Tuning a minibinder against a Catellatospora zinc finger protein

The starting design is a 63-residue minibinder whose two helices lie against a largely helical surface of the target, a zinc finger DksA/TraR C4-type domain-containing protein from Catellatospora. Nothing here is measured; every structure and outcome is computed.

Target sequence: MNAEGETMTPETDAVDLTDLGRMLRQRHDDTAEQLRGLREQTGSVLAGESGSGDAADVGTLAVESSEQAALAAALAEQLARLRAAVARLDAGTFGVCERCGKQVPPVRLQVMPWVTHCVPCQSAAEKRR

Starting binder sequence: DKEEIIKIFKKIFKSLNKIQKILFKIIKKNKNKKSSNKYKLLAKVIKLQDKIEDILEKFIEEQ

Backbone model:
């Protein structure tokens, strides 16, 4: 008789799903802290600069403020995706496409657990933008 | 082949996340005056993650 115990086990799949959940929460917490810290720095920079009228200083501060705003927007977008993924994990809908309700391919979730759409629905959403 | 490419993408995302964390720690630690290049670099790292996501999406779609 062949030893069927040599095939894959359910524990391997369960570990992957658990590992994805832990990674999602960790990235969510890290990204939230980064955004919070950046907003604190932005507030400190603006407060410290409010008394200056020098043209060269103003120009430098404007460039730094623009870069900080762009970074904050990128972090906020990243955080929103992570929050949605964590909320779906908590609700038991993790891995279900938001648009069509089909299972997001496991390979996609293994690499990018923050995605909320299957590949076809994601492509359609990007095209409509 | 396909499995190995997916493993490479997983490694890339882990590395980019690590770089993002390190850059942010440097920005916070310096508290500083000339942070514009570091903010720009960090924004580029996050944007690069988005581009790599697009590449992976196309690879999966072609399968």
């Amino acid at each position: 008789m062949n030893a069927e115990g040599e095939t894959m086990t359910p524990e391997t799949d369960a570990v992957d799903l658990t590992d994805l959940g832990r990674m999602l929460r960790q990235r969510h917490d890290d990204t939230a802290e980064q955004l919070r810290g950046l907003r604190e720095q932005t507030g400190s920079v603006l407060a410290g600069e409010s008394g200056s009228g020098d043209a060269a200083d103003v120009g430098t501060l404007a460039v730094e403020s623009s870069e900080q705003a762009a970074l904050a927007a990128a972090l906020a977008e990243q955080l929103a995706r992570l929050r949605a993924a964590v909320a779906r994990l908590d609700a038991g809908t993790f891995g279900v496409c938001e648009r069509c309700g089909k299972q997001v391919p496991p390979v996609r979730l293994q690499v990018m657990p923050w995605v909320t759409h299957c590949v076809p629905c994601q492509s359609a959403a990007e095209k409509r933008r | 082949d396909k499995e190995e490419i997916i493993k490479i993408f997983k490694k890339i995302f882990k590395s980019l996340n690590k770089i993002q964390k390190i850059l942010f720690k440097i920005i916070k630690k310096n508290k500083n005056k000339k942070s514009s290049n570091k903010y720009k670099l960090l924004a580029k790292v996050i944007k690069l993650q988005d581009k790599i996501e697009d590449i992976l999406e196309k690879f999966i779609e072609e399968q």

At one end of the interface, binder residues I6, K10, F13, L56 and I60 gather around a mostly nonpolar target patch that includes V107, V111, M112, W114 and V119. In the middle, binder Q20 and Q49 form hydrogen bonds, while binder D50 and E53 pair with target R81. At the other end, binder F24 rests on target Q34, and binder Y39, L42 and I46 cover the area around target L71.

Each variant is built from, and compared with, the best design so far, called the parent. Mutations always refer to the binder.

1. Q: If I introduce F24I, does predicted binding go down? A: Yes, it drops. In the parent, F24 on the first helix lies against target Q34. The variant cannot be placed reliably on the target, so its contacts are unknown. A flat ring may suit this surface better than a branched aliphatic side chain. The starting design remains the parent.

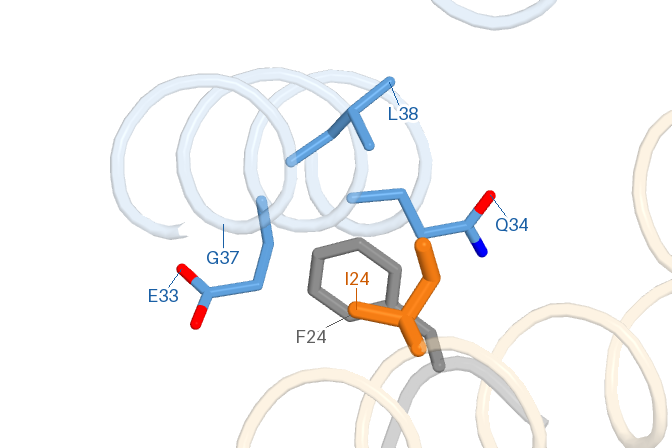
F24I beside target E33, Q34, G37 and L38, with the old side chain in gray, the new one in orange and target residues in blue. In every panel, a dashed line is a polar contact in that particular model; some don't hold up in repeat predictions, and the text doesn't count them.

2. Q: How does E57N alter the way the binder recognises the target? A: Predicted recognition improves. E57, on the second helix, forms a salt bridge with target R108 and touches target M112, whereas asparagine makes a hydrogen bond to R108. Giving up a salt bridge can pay, perhaps because a neutral amide is easier to draw out of water beside a nonpolar patch. E57N is carried forward.

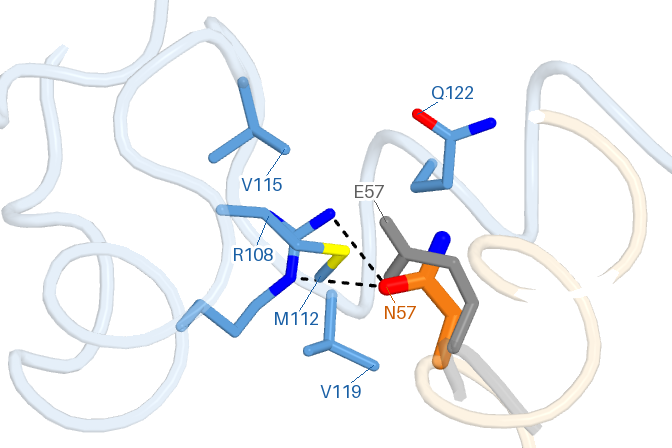
E57N among target R108, M112, V119 and Q122.

3. Q: How is binding affected by F24Y/K44R? A: Positively, in the prediction. Tyrosine keeps the ring against target Q34, exchanges a contact with target G37 for one with E33, and hydrogen-bonds to both the backbone and side chain of that glutamate. Position 44, on the binder's second helix, has no lasting target contact as lysine or arginine. Tyrosine is thus the likelier contributor, although neither mutation is tested alone. Both join the parent.

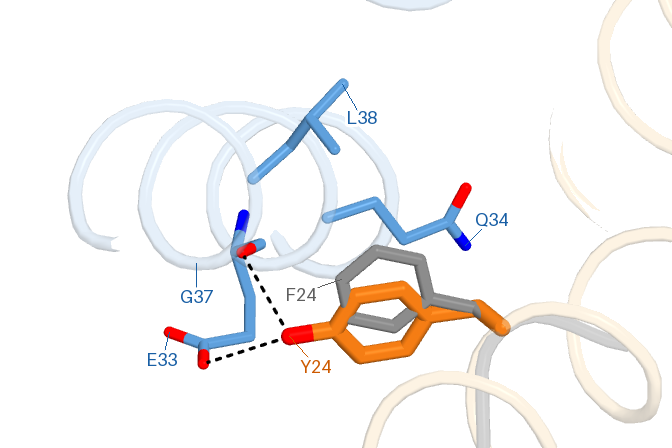
F24Y beside target E33, Q34, G37 and L38.

4. Q: Does the Y24R variant bind less or more avidly than the parent? A: Far less avidly, by prediction. Arginine still touches target Q34, but leaves target E33 and hydrogen-bonds to target T31 and Q78. Meanwhile, binder Q20 loses its hydrogen bond to Q34, and binder K21 stops resting against target D30. The new bonds apparently cannot repay the loss of the ring and the disturbance to its neighbours. Y24 stays.

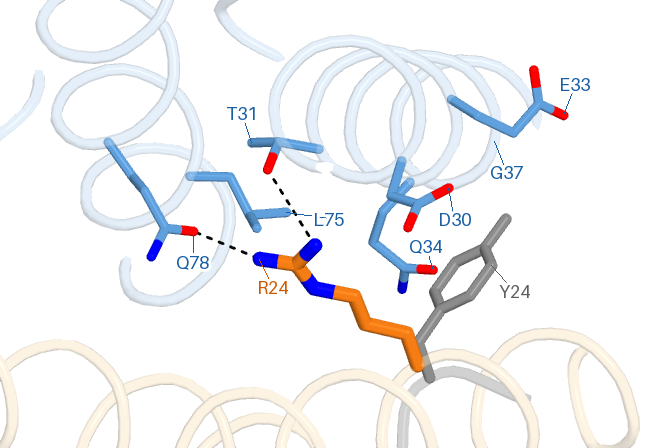
Y24R with target D30, T31, E33, Q34 and Q78.

5. Q: If I introduce K14Y/E53D, does binding go down? A: Yes, it is predicted to drop. K14 on the first helix only grazes target R27, and tyrosine finds no stable partner. On the second helix, D53 preserves the contacts with target M112 and W114 but loses the salt bridge to target R81. Binder Q49 gains a hydrogen bond to target Q78. Aspartate, one carbon shorter than glutamate, may fail to reach the arginine, though K14Y could also contribute. The parent stands.

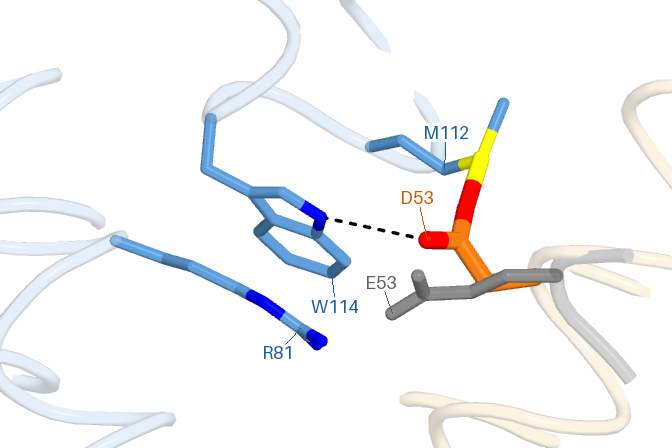
E53D with target R81, M112 and W114.

6. Q: How does A43L alter recognition of the target? A: Modelled recognition is essentially unchanged. A43 on the second helix touches target L71, and leucine extends that contact to target A70. There seems to be room for a larger side chain but little reward for filling it, so alanine stays.

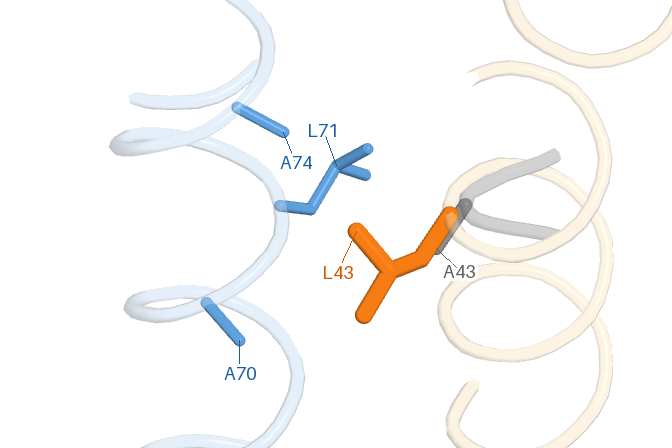
A43L beside target A70, L71 and A74.

7. Q: How is predicted binding affected by N17A? A: It isn't, really. N17 on the first helix leans on target R27, which alanine scarcely reaches, and binder Q49 gains a hydrogen bond to target Q78. The asparagine contact may be worth little, or the new bond may offset its loss. The parent keeps N17.

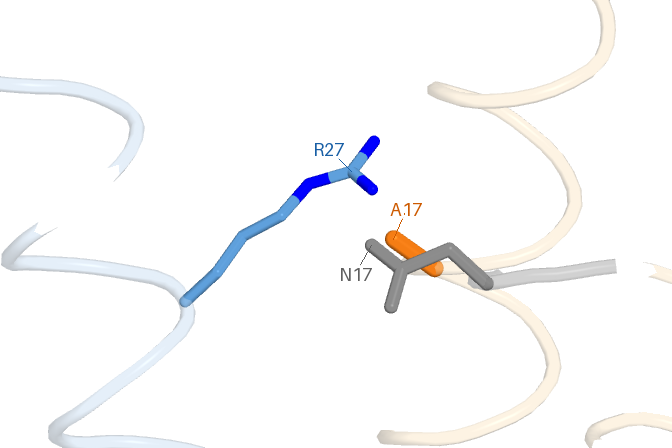
N17A next to target R27.

8. Q: Is the K34R variant expected to bind less or more avidly than the parent? A: About equally avidly. This position lies in the loop between the binder's helices, and lysine and arginine both merely brush target E64. Exchanging one positive side chain for another creates no firm contact, and the mutation is not kept.

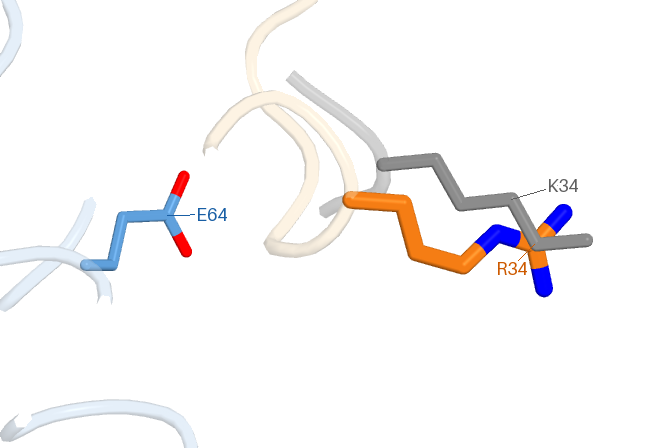
K34R near target E64.

9. Q: If I introduce K40R, does binding go down? A: No, the prediction holds steady. K40 on the second helix has only a glancing contact with target E67, while arginine lies against it and forms a salt bridge. The backbone of binder I27 also gains a hydrogen bond to target Q41. Surface charge pairs compete with water, which may explain why the extra bridge brings no clear gain. K40 stays.

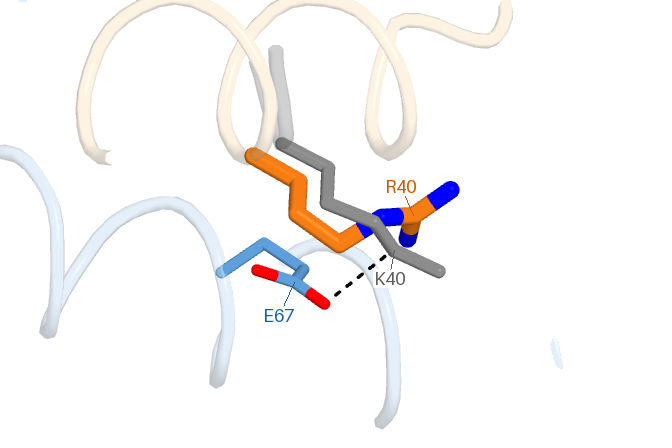
K40R next to target E67.

10. Q: How does E61R alter the way the binder recognises the target? A: Computed recognition stays about the same. E61, near the end of the second helix, touches target V119 and sits close to the like-charged target E126. Arginine keeps the V119 contact, removes that repulsion and hydrogen-bonds to target S123. These changes look helpful, so the contacts do not explain the flat result. The parent is retained.

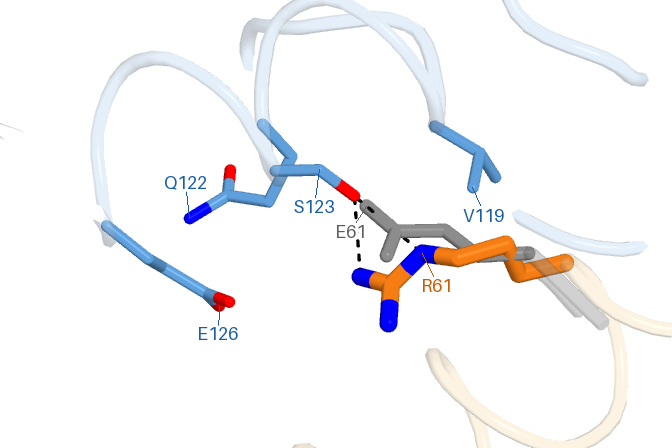
E61R with target V119, Q122, S123 and E126.

11. Q: How is binding affected by Y39K? A: Hardly at all, in the prediction. Y39 on the second helix contacts target L38, E67, Q68 and L71. Lysine retains both leucine contacts and the hydrogen bond to Q68, and adds a salt bridge to target E64; binder N57 also comes against target V119. The hydrocarbon stem and polar tip of lysine may stand in for much of the tyrosine. Y39 stays.

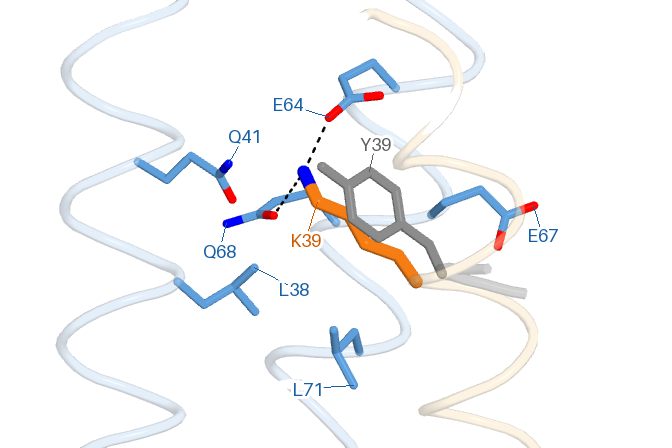
Y39K among target L38, E64, E67, Q68 and L71.

12. Q: Does the N57L variant bind less or more avidly than the parent? A: Less avidly, as modelled. In the current parent, N57 only skims target R108, M112 and Q122. Leucine keeps just a faint contact with R108. Elsewhere, binder Y24 loses a hydrogen bond to target E33, while binder Q49 gains one to target Q78. The local contacts explain little, but since asparagine outperforms both glutamate and leucine, the site may prefer a neutral polar group. N57 is retained.

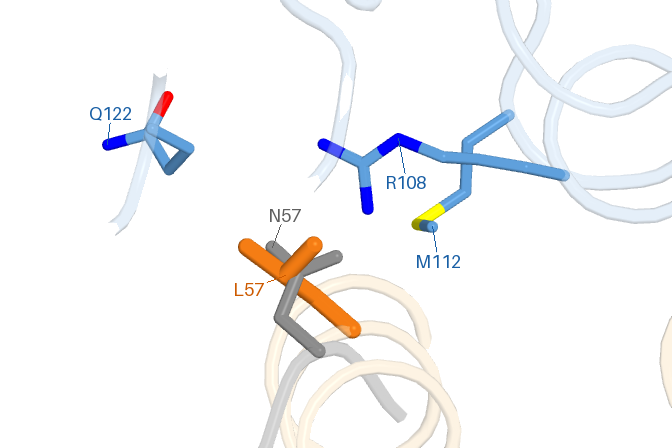
N57L with target R108, M112 and Q122.

13. Q: If I introduce I60F, does predicted binding go down? A: No, it goes up. I60, late in the second helix, contacts target R108 and V119. Phenylalanine keeps both and also reaches target V107 and M112, so the larger ring probably covers this nonpolar patch more fully. Hydrogen bonds also appear from binder Q49 to target Q78 and from binder N57 to target E126. I60F joins the parent.

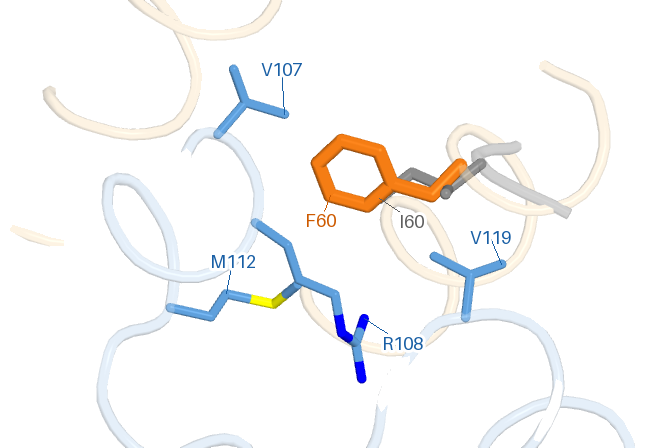
I60F among target V107, R108, M112 and V119.

14. Q: How does E53D/F60Q alter recognition of the target? A: Predicted recognition worsens greatly. D53 still touches target M112 but loses the salt bridge to target R81 and the hydrogen bond to target W114. Q60 replaces the ring's broad nonpolar contact with a hydrogen bond to target R108. Binder I6 also leaves target V111, and binder Y24 and N57 lose hydrogen bonds to target E33 and E126, respectively. Weakening two nearby anchors plausibly loosens the wider interface, though their shares cannot be separated. Neither mutation is kept.

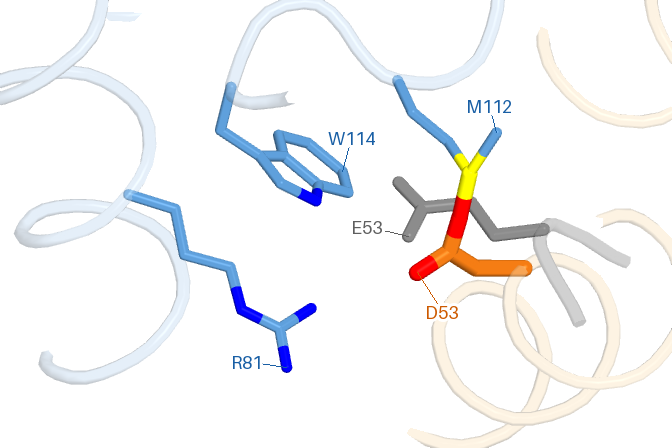
E53D beside target R81, M112 and W114.

15. Q: How is binding affected by F9L/L42H? A: Very negatively, in the prediction. F9 on the first helix grazes target V111, and leucine makes no lasting contact. On the second helix, H42 keeps the contact with target L71 and adds a hydrogen bond to target Q34. Binder Y39 gains a hydrogen bond to target Q41, but binder I6 and N17 part from target V111 and R27, respectively. A polar histidine may sit poorly against leucine, or F9 may support the binder's own fold; this pair cannot distinguish the two. The parent stands.

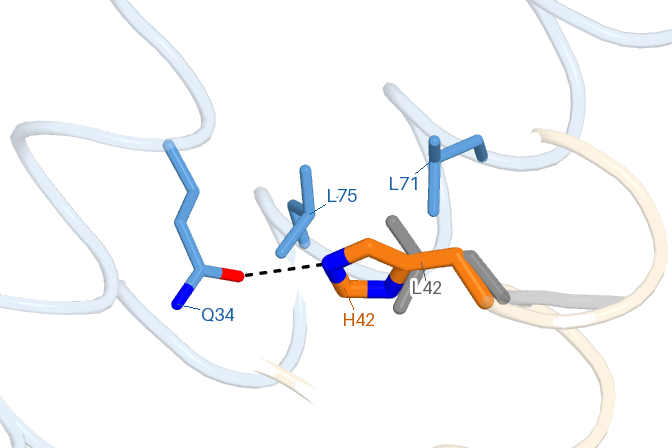
L42H with target Q34, L71 and L75.

16. Q: Is the K10L/Y24D variant expected to bind less or more avidly than the parent? A: Less avidly. Position 10 on the first helix touches target V111 with either side chain. D24 stays against target Q34 but loses every contact with target E33, whose negative charge it now shares. Binder Q49 gains a hydrogen bond to target R27, and binder Y39 loses contact with target E64. The result fits a preference for a ring at position 24, although K10L may play a part. Both mutations are dropped.

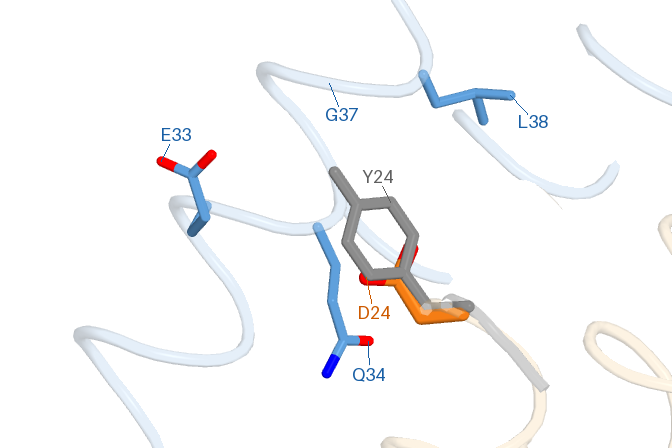
Y24D beside target E33, Q34, G37 and L38.

17. Q: If I introduce Y39K now that the parent carries F60, does binding go down? A: No, it is predicted to hold steady. Tyrosine here spans target L38, E64, E67, Q68 and L71 and hydrogen-bonds to Q68, while lysine simply rests against Q68 and L71. New contacts from binder S36 to target E67 and from binder E61 to target V119 may compensate. A residue with many contacts can evidently still be replaceable. The parent keeps Y39.

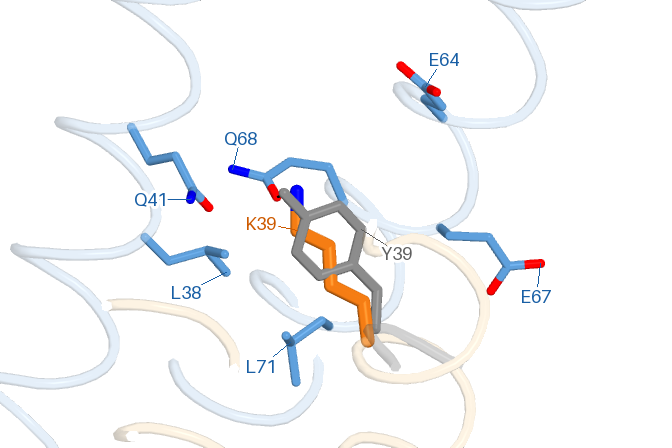
Y39K with target L38, E64, E67, Q68 and L71.

18. Q: How does A43L alter recognition in the parent carrying F60? A: Modelled recognition is about unchanged. Leucine again adds target A70 to the contact with target L71. Other contacts shift both ways: for example, binder S36 gains a hydrogen bond to target E67, while binder Q49 loses one to target Q78 and binder K28 approaches the like-charged target R36. The gains and losses may cancel, and alanine stays.

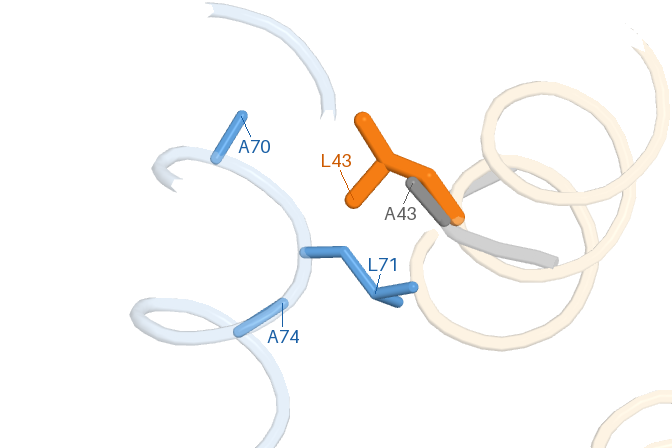
A43L next to target A70, L71 and A74.

The best design overall carries F24Y/K44R/E57N/I60F. It is predicted to bind far better than the starting design, and its interface is modelled with confidence.

Final binder sequence: DKEEIIKIFKKIFKSLNKIQKILYKIIKKNKNKKSSNKYKLLARVIKLQDKIEDILNKFFEEQ

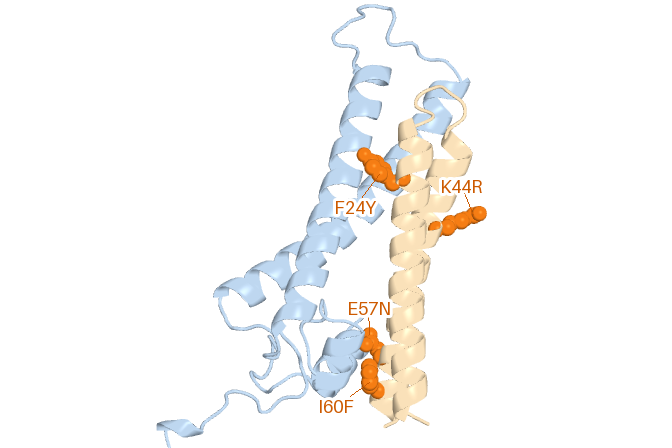
The final complex, with the target in pale blue, the binder in pale orange and the side chains changed from the start as orange spheres.

So what does this target want from a binder? The predictions favor an aromatic side chain toward each end of the interface. Phenylalanine at binder position 60 covers target V107, R108, M112 and V119. Tyrosine at binder position 24 lies on target Q34 and hydrogen-bonds to target E33, though its gain is seen only alongside K44R. At binder position 57, they favor neutral, polar asparagine over glutamate or leucine.

With less certainty, because the evidence comes from paired mutations, they favor keeping binder E53, which is long enough to reach target R81, and the nonpolar binder residues F9 and L42. The nonpolar contacts of binder I6, F13, I46 and L56 and the polar ones of binder Q20, K21, Q49 and D50 appear in both the starting and final models, but no variant tests them directly.

The predictions argue against replacing the ring at binder position 24 with a branched or charged side chain, and against the combinations that shorten E53 or put polar residues at 42 or 60. The substitutions tried at binder positions 17, 34, 39, 40, 43 and 61 make little difference, so an extra salt bridge or contact is not by itself a reason to expect tighter binding.